The target is a DUF4224 domain-containing protein from Xanthomonadales.

Target sequence: MSALLTPDDLQALTHKRQPAAQIRELRRMGLQPIVRADGTPAITWDAVNARMQGQAAKPRPQLNLRAFQKAG

Starting nanobody, numbered sequentially along the chain: QVQLQESGGGLVQAGDSLRLSCTTSGSSFDINIIGWFRQAPGEEREFGASILWTGSPNYADSVKGRFTISRDNAKNTVYLQMNSLKAEDTAVYYCAAIGPDRAIGGIAPTYWGQGTQVTVSS

Backbone model:
């Protein structure tokens, strides 16, 4: 069972205090929080870790971008 | 503008402990998470552990119970204490700053250290 981010974790991660702002920031981070009945976000560390693992494991597509770009 | 420098790697025997250090410098206002990743030869980089600037840690299952991440904000340093090391822990260990990545959107490990080798002989 994966631990949820605490309210302090959410504030530290998003730099926002208000739940609606936190939800917007989490979504901009590529995360999909569940919105509780009281409007607060719920997200697990497993979800955050999976995002970080996925981004660390993927080759960056910059080689293809460089092949198509003209150097300034 | 964030630079990260790992230290503390080396050659040890199975069952030994090591402590890695990651010293950060430069602007860090966008950086909310420092993490340790590792890469064994022929493998993709694997998430190991991360820590929020507030000190809240989080671990991959593969290292849970054996590794402890901590930070000293006065020294801009994050530590990875590795206990009960096994041959399969042999890898280059990288620290990374995790924050917004404009090229792909969302959060990602956006700044990496050069890595420090940990070799565990059996």
């Amino acid at each position: 069972m994966s631990a949820l981010l605490t309210p302090d974790d959410l504030q530290a991660l998003t730099h926002k205090r208000q739940p609606a702002a936190q939800i917007r920031e989490l979504r901009r981070m590529g995360l999909q929080p569940i919105v509780r009945a009281d409007g607060t976000p719920a997200i697990t560390w497993d979800a955050v870790n999976a995002r970080m693992q996925g981004q660390a494991a993927k080759p960056r597509p910059q080689l293809n971008l460089r092949a198509f770009q003209k150097a300034g | 503008q964030v630079q990260l420098q790992e230290s503390g790697g080396g050659l040890v025997q199975a069952g030994d402990s090591l402590r890695l250090s990651c010293t950060t410098s430069g602007s860090s206002f966008d950086i909310n998470i420092i993490g340790w990743f590792r890469q064994a030869p022929g493998e993709e980089r694997e998430f190991g552990a991360s820590i929020l600037w507030t000190g809240s840690p989080n671990y991959a299952d593969s290292v849970k119970g054996r590794f402890t991440i901590s930070r000293d904000n006065a020294k801009n340093t994050v530590y990875l204490q590795m206990n009960s090391l096994k041959a399969e822990d042999t890898a280059v260990y990288y620290c990374a700053a995790i924050g917004p990545d404009r090229a792909i959107g969302g959060i990602a490990p956006t700044y990496w250290g050069q890595g420090t080798q940990v070799t565990v002989s059996s």

All structures and changes in binding described here are computed, and none has been checked by experiment.

## Mutant 1: P100Y

Binder Pro100, in CDR3, has no lasting contact with the target. What happens when it becomes tyrosine?

Prediction: Binding is stronger, and P100Y enters the incumbent, the best design so far. Tyr100 rests against target Arg28, probably offering a surface that proline could not. This appears to outweigh the loss of binder Gly105's backbone hydrogen bond to target Arg51.

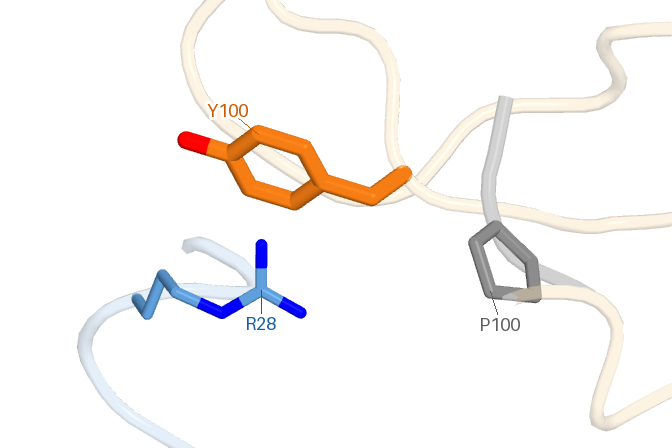
P100Y beside target Arg28, with the old side chain gray, the new one orange and target residues blue. Throughout, dashed lines are the polar contacts of just the one model drawn; the text goes by what most predictions agree on, which may be fewer bonds.

## Mutant 2: L52S, I107F, T110I

Binder Leu52, in CDR2, lies against target Asp9, Ala12, Leu13 and Trp45. In CDR3, Ile107 packs and forms backbone hydrogen bonds with target Met29 and Arg51, while Thr110 grazes target Arg60. How does replacing all three turn out?

Prediction: Affinity is lower, and the nanobody docks differently. Phe107 gains target Met52 and Gln55, but Ile110 has no steady partner and Ser52 touches only target Asn49. Serine may be too small and polar for leucine's largely hydrophobic patch.

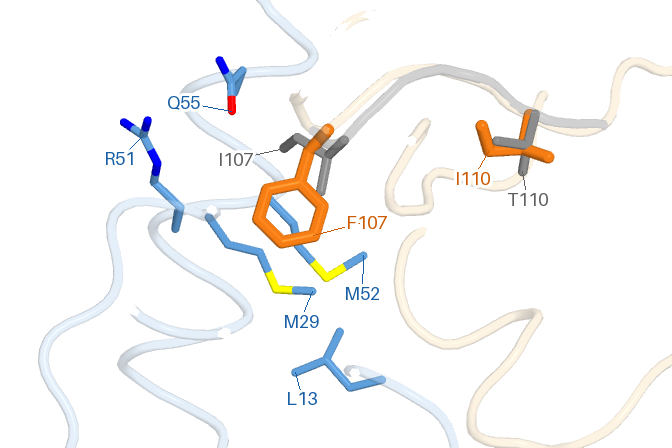
I107F and T110I with target Met29, Arg51, Met52 and Gln55.

## Mutant 3: N32D, L52E, T110S

Binder Asn32, in CDR1, hydrogen-bonds to target His15 and the backbone of target Leu13. What if it and the well-packed Leu52 turn acidic, while peripheral Thr110 becomes serine?

Prediction: Binding is far weaker, with no reliable docking arrangement. One plausible cause is that Glu52 would bring negative charge next to target Asp9.

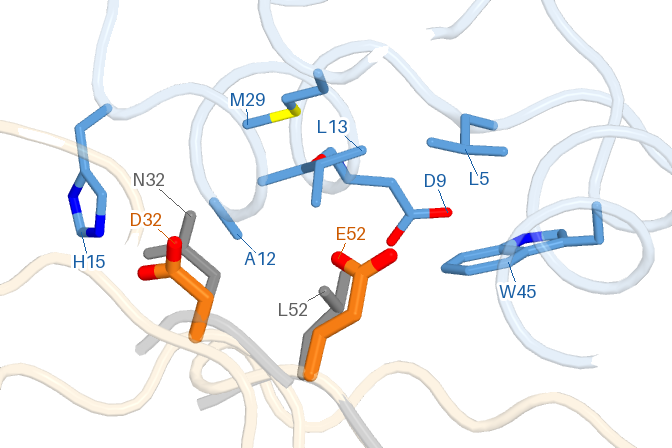
L52E and N32D with target Asp9, Leu13, His15 and Trp45.

## Mutant 4: F29W, S56T, A103L

Binder Ser56, in CDR2, hydrogen-bonds to target Asp9, whereas Phe29 in CDR1 and Ala103 in CDR3 have no steady partners. What do larger side chains do here?

Prediction: Affinity is essentially unchanged, so the incumbent stays. Threonine's hydroxyl preserves the bond, Trp29 remains unengaged, and Leu103 reaches target Gln62 without evident net benefit.

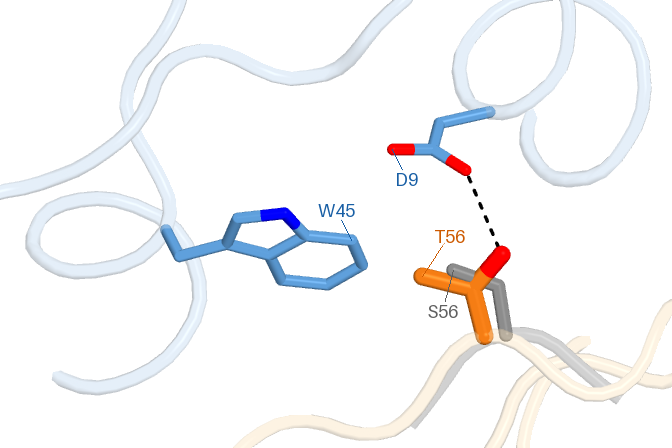
S56T with target Asp9 and Trp45.

## Mutant 5: N32M, I104D, P109W

In the binder's CDR3, Ile104 leans on target Gln55, and Pro109 on target Gln55 and Ala56. What follows from replacing both along with the hydrogen-bonding Asn32?

Prediction: The mutant binds much more weakly and cannot be placed with confidence. Methionine lacks asparagine's polar amide, and aspartate puts charge at a packing site, but their effects cannot be separated from tryptophan's.

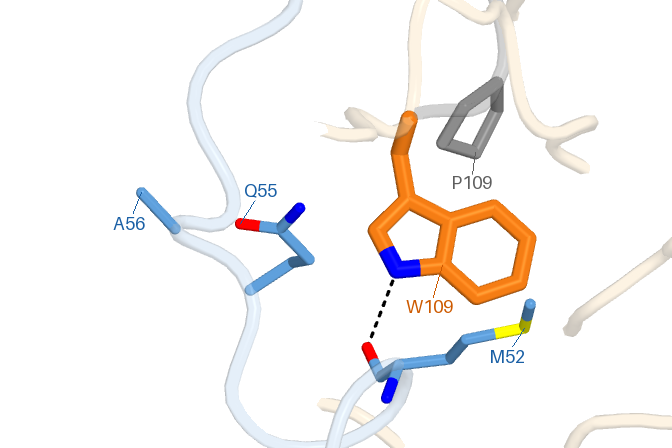
P109W with target Met52, Gln55 and Ala56.

## Mutant 6: I33A, I104L, I107R

Binder Ile33, in CDR1, touches target Leu13, Ile104 meets target Gln55, and Ile107 holds target Met29 and Arg51. How does the design respond to exchanging these isoleucines?

Prediction: Binding is weaker and the nanobody shifts. Ala33 only brushes the target, and Leu104 loses contact. Arg107 lies along target Arg28, Met29 and Gly30 without the former backbone bonds. Reduced hydrophobic packing is a likely contributor.

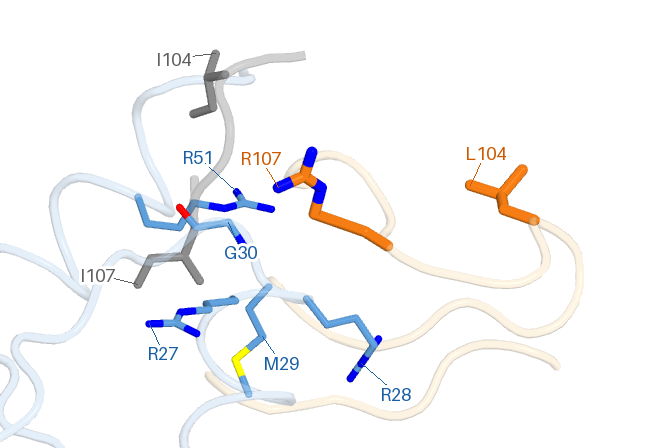
I107R and I104L with target Arg28, Met29, Gly30 and Arg51.

## Mutant 7: S50R, Y59G, P109Y

In CDR2, binder Ser50 skims target Met52 and Tyr59 skims target Asn49, while Pro109 sits on target Gln55 and Ala56. What do these changes in size bring?

Prediction: Affinity is much lower, and no dependable complex emerges. Arginine might crowd the interface, or glycine might loosen CDR2, but the cause is unresolved.

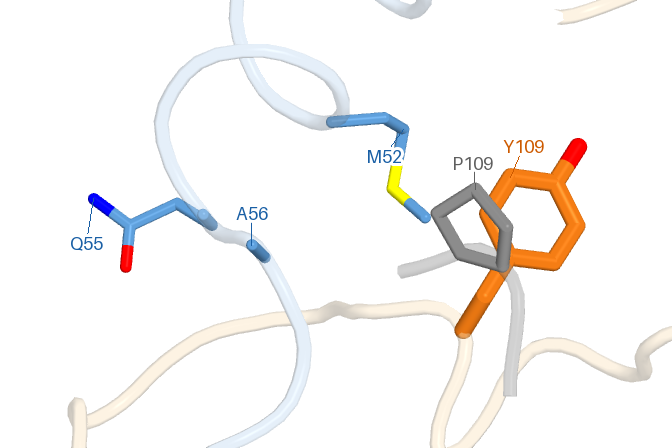
P109Y with target Met52, Gln55 and Ala56.

## Mutant 8: G105E, I107N, P109N

Binder Gly105 lightly touches target Arg28, Gly30 and Arg51, near the packing made by Ile107 and Pro109. What is the effect of a more polar CDR3?

Prediction: The replacements reduce affinity and move the nanobody. Glu105 and Asn109 find no steady partners, and Asn107 merely grazes target Arg28. The loop apparently surrenders its packing without gaining polar bonds.

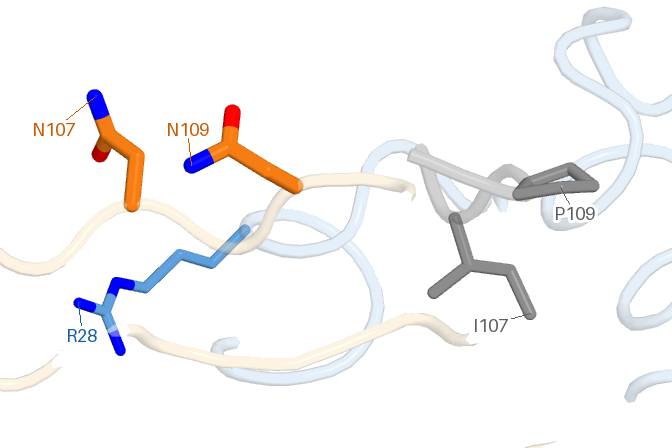
I107N and P109N with target Arg28.

## Mutant 9: F29L, Y100F, D101V

Binder Phe29 is unengaged, Tyr100 rests on target Arg28, and Asp101 forms a salt bridge with target Arg60. How does this less polar combination fare?

Prediction: It binds more weakly, in a shifted position. Leu29 stays unengaged, Phe100 retains target Arg28, and Val101's backbone hydrogen-bonds to that arginine. The missing salt bridge may contribute, as may the binder framework's lost contacts with target Met52 and Ala56.

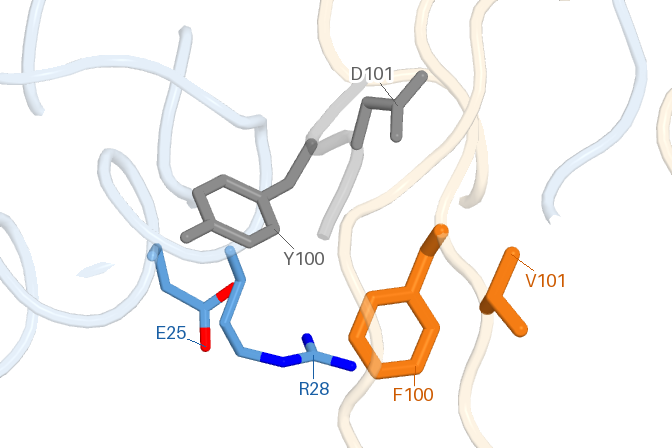
Y100F and D101V with target Glu25 and Arg28.

## Mutant 10: S56N, Y100K, A108D

Binder Ser56 bonds to target Asp9, Tyr100 meets target Arg28, and Ala108 in CDR3 touches target Gln55. What comes of an amide and two new charges?

Prediction: Affinity is lower. Asn56 keeps its bond and Asp108 gains a salt bridge to target Arg51, but binder Asp101 loses its own. Lys100 makes no lasting contact, perhaps repelled by target Arg28.

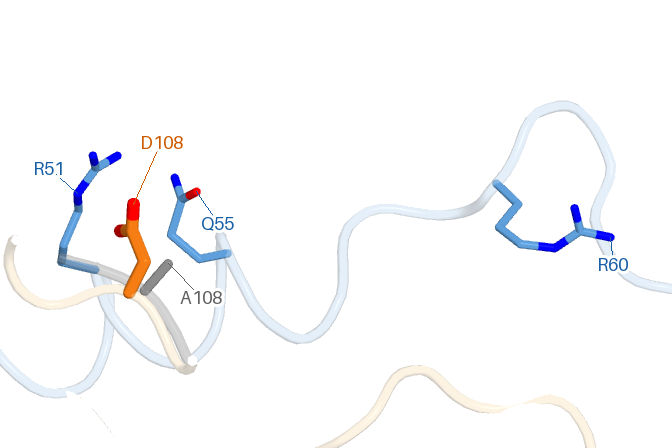
A108D with target Arg51, Gln55 and Arg60.

## Mutant 11: N32Q, W53F, N58I

In CDR2, binder Trp53 covers target Ala12 and His15 and bonds to the former's backbone. Asn58 lies on target Trp45 and bonds to target Asn49. What if both change and Asn32, which bonds to target Leu13 and His15, lengthens?

Prediction: Binding is far weaker, leaving the arrangement uncertain. Neither phenylalanine nor isoleucine can form side-chain hydrogen bonds, and glutamine moves the amide outward, so several polar links may fail together.

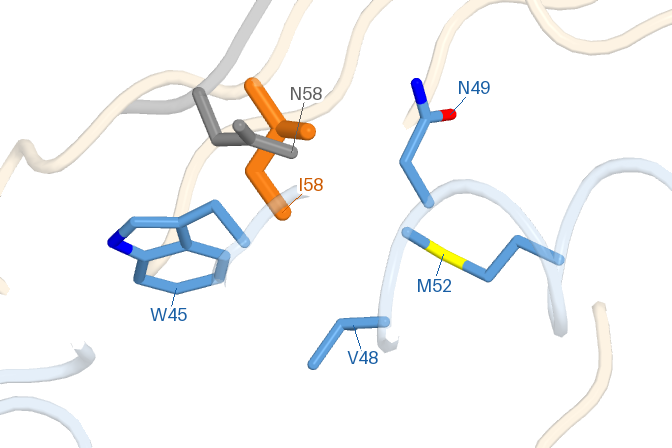
N58I with target Trp45, Val48, Asn49 and Met52.

## Mutant 12: L52I, Y59V, I98L

Binder Leu52 occupies the patch around target Leu13 and Trp45, Tyr59 brushes target Asn49, and Ile98 in CDR3 contacts target Met52. What do two isomer swaps and a valine do?

Prediction: Affinity is sharply lower, with no trustworthy placement. The contacts do not explain so large a loss, though isoleucine's branching may fit position 52 poorly.

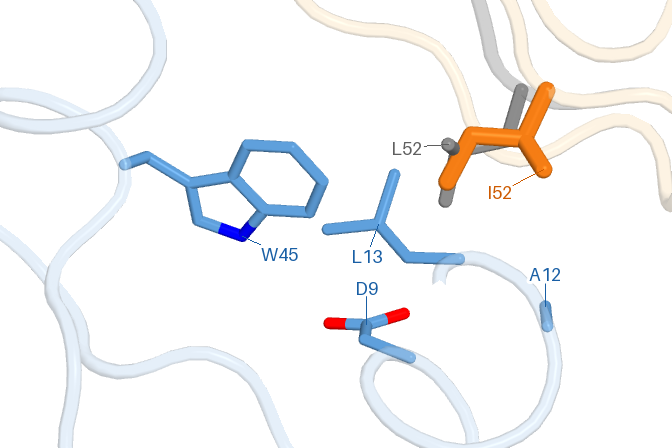
L52I with target Asp9, Ala12, Leu13 and Trp45.

## Mutant 13: N58D, G106L, I107Y

Binder Asn58 engages target Trp45 and Asn49. Gly106 skirts target Met29 and Arg51, which Ile107 holds. How do an acid and a bulkier CDR3 affect binding?

Prediction: The mutant binds far more weakly and has no convincing docked position. Leucine may restrict a turn that relies on glycine, and aspartate cannot donate a side-chain hydrogen bond, but neither effect is isolated.

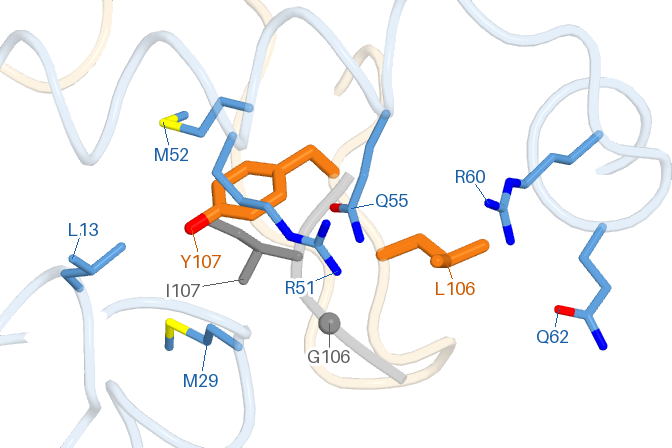
I107Y and G106L with target Met29, Arg51, Met52 and Gln55.

## Mutant 14: N32R, I34T, I98L

Binder Asn32 bonds to target Leu13 and His15, Ile34 in CDR1 has no steady partner, and Ile98 touches target Met52. What happens with arginine, threonine and leucine here?

Prediction: Binding is much stronger, and all three replacements join the incumbent. The nanobody shifts, and Arg32 keeps the bond to the target Leu13 backbone, packs against target Leu13 and His15, and forms a salt bridge with target Glu25. Thr34 and Leu98 make only light contacts.

Arginine's reach and positive charge, which aspartate, methionine and glutamine lack, offer the likeliest explanation, although N32R is not tested alone. Leu98's presence here also suggests it was not the sole problem in mutant 12.

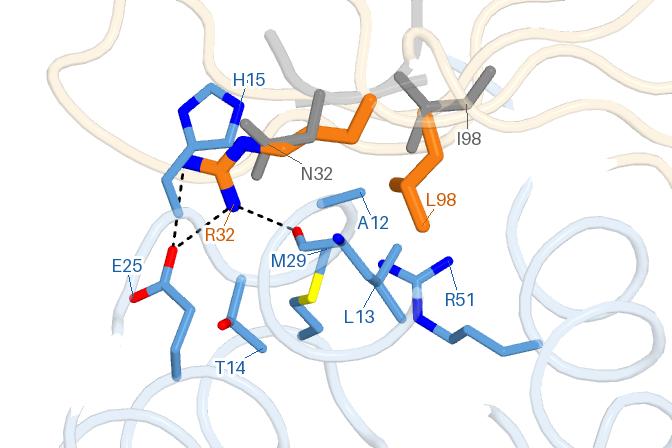
N32R and I98L with target Leu13, His15, Glu25, Met29 and Arg51.

## Mutant 15: W53G, P57A, P109Y

Binder Trp53 now packs and hydrogen-bonds with target Ala12 and His15. Pro57 in CDR2 is unengaged, and Pro109 touches target Ala57 and Lys58. What results from trimming CDR2 and enlarging position 109?

Prediction: Affinity is higher, making this the incumbent. Gly53 loses contact, Ala57 grazes target Trp45, and Tyr109 lies against target Gln55 and Lys58. Binder Arg32 adds a bond to the target Thr14 backbone, and Ile33 packs with target Leu13 and Val48.

Removing tryptophan may let CDR1 settle closer. P109Y also appeared in the much weaker mutant 7, so its value may depend on the accompanying replacements or the shifted docking.

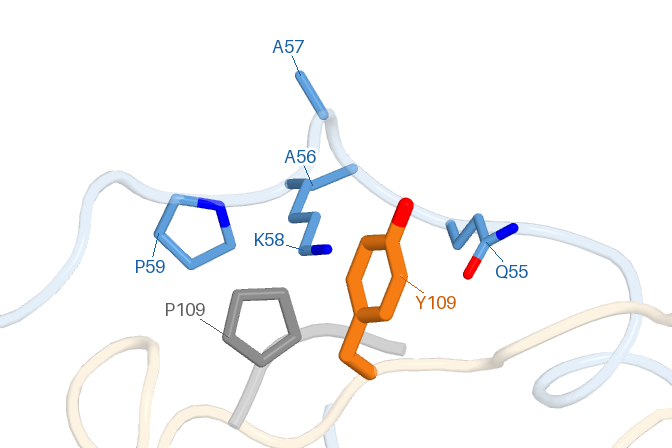
P109Y with target Gln55, Ala57, Lys58 and Pro59.

## Mutant 16: R32T, L52N, S56E

Binder Arg32 engages target Leu13, Thr14, His15, Glu25 and Met29. Leu52 covers its patch, and Ser56 bonds to target Asp9. How does changing all three play out?

Prediction: Binding is far weaker, and the complex cannot be modelled reliably. Threonine cannot form the salt bridge, asparagine is poorly suited to hydrophobic packing, and glutamate would probably repel target Asp9.

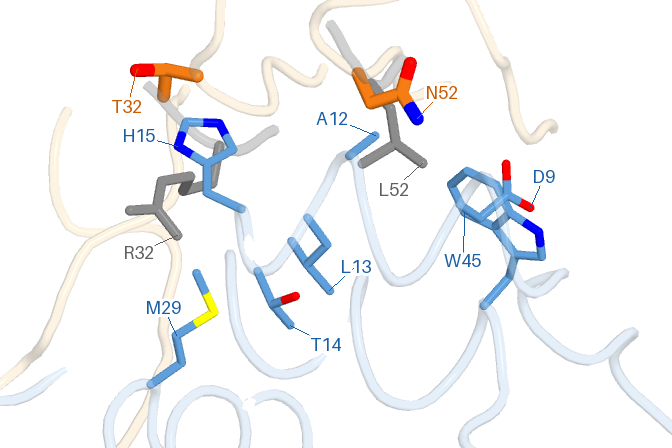
R32T and L52N with target Asp9, Leu13, His15 and Trp45.

## Mutant 17: Y100M

Binder Tyr100 now hydrogen-bonds to target Glu25 and lies against it and target Met29. What does methionine do in its place?

Prediction: Affinity is about the same, and the incumbent keeps tyrosine. Met100 packs against target Arg28 instead. Binder Asp30 gains a hydrogen bond to target His15, while binder Ala108 loses one to target Arg51. These exchanges seem to balance, suggesting that an aromatic ring is optional here.

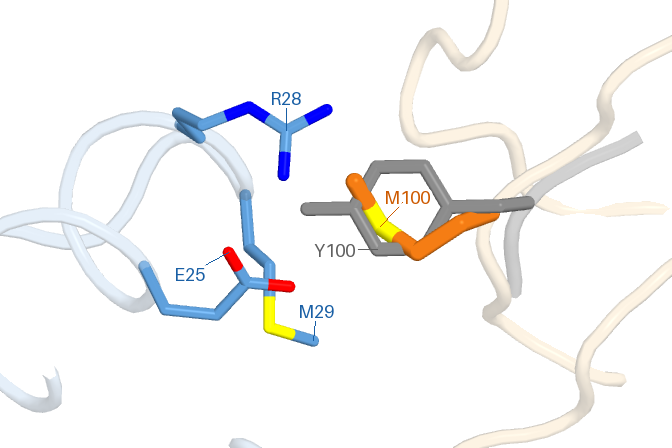
Y100M with target Glu25, Arg28 and Met29.

## What the target wants

The best design is mutant 15, carrying N32R, I34T, W53G, P57A, I98L, P100Y and P109Y. It is predicted to bind far more tightly than the starting nanobody, through a confidently modelled interface.

Final sequence: QVQLQESGGGLVQAGDSLRLSCTTSGSSFDIRITGWFRQAPGEEREFGASILGTGSANYADSVKGRFTISRDNAKNTVYLQMNSLKAEDTAVYYCAALGYDRAIGGIAYTYWGQGTQVTVSS

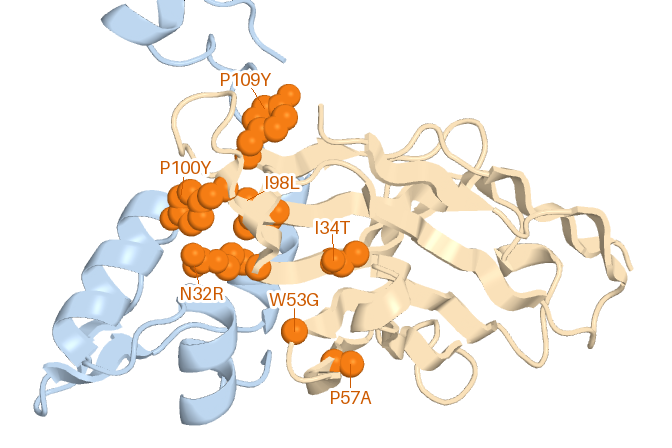
The whole final complex, with the target pale blue, the binder pale orange and side chains that differ from the start as orange spheres.

The predictions favor arginine at binder position 32, reaching target Glu25 and the backbone at target Leu13 and Thr14. They also favor hydrophobic packing from binder Ile33 on target Leu13, Val48 and Met52, and from binder Leu52 on target Ala12, Leu13 and Trp45. Small, neutral hydrogen-bonding side chains complete CDR2: Ser56 for target Asp9, and Ser50 and Asn58 for target Asn49.

In CDR3, a large uncharged residue such as tyrosine or methionine suits position 100. Binder Leu98 covers target Arg51 and Met52, while Ile104, Ile107 and Tyr109 meet the target loop from Gln55 to Pro59. Binder Thr110 and the framework's Phe37, Arg45 and Trp112 hold target Met52 and Gln53 between them.

The predictions argue against acids near target Asp9, a more polar CDR3, and replacing binder Leu52 or Ile107, since every mutant changing either has lower predicted affinity. Most replacements come in groups, so these preferences remain inferences.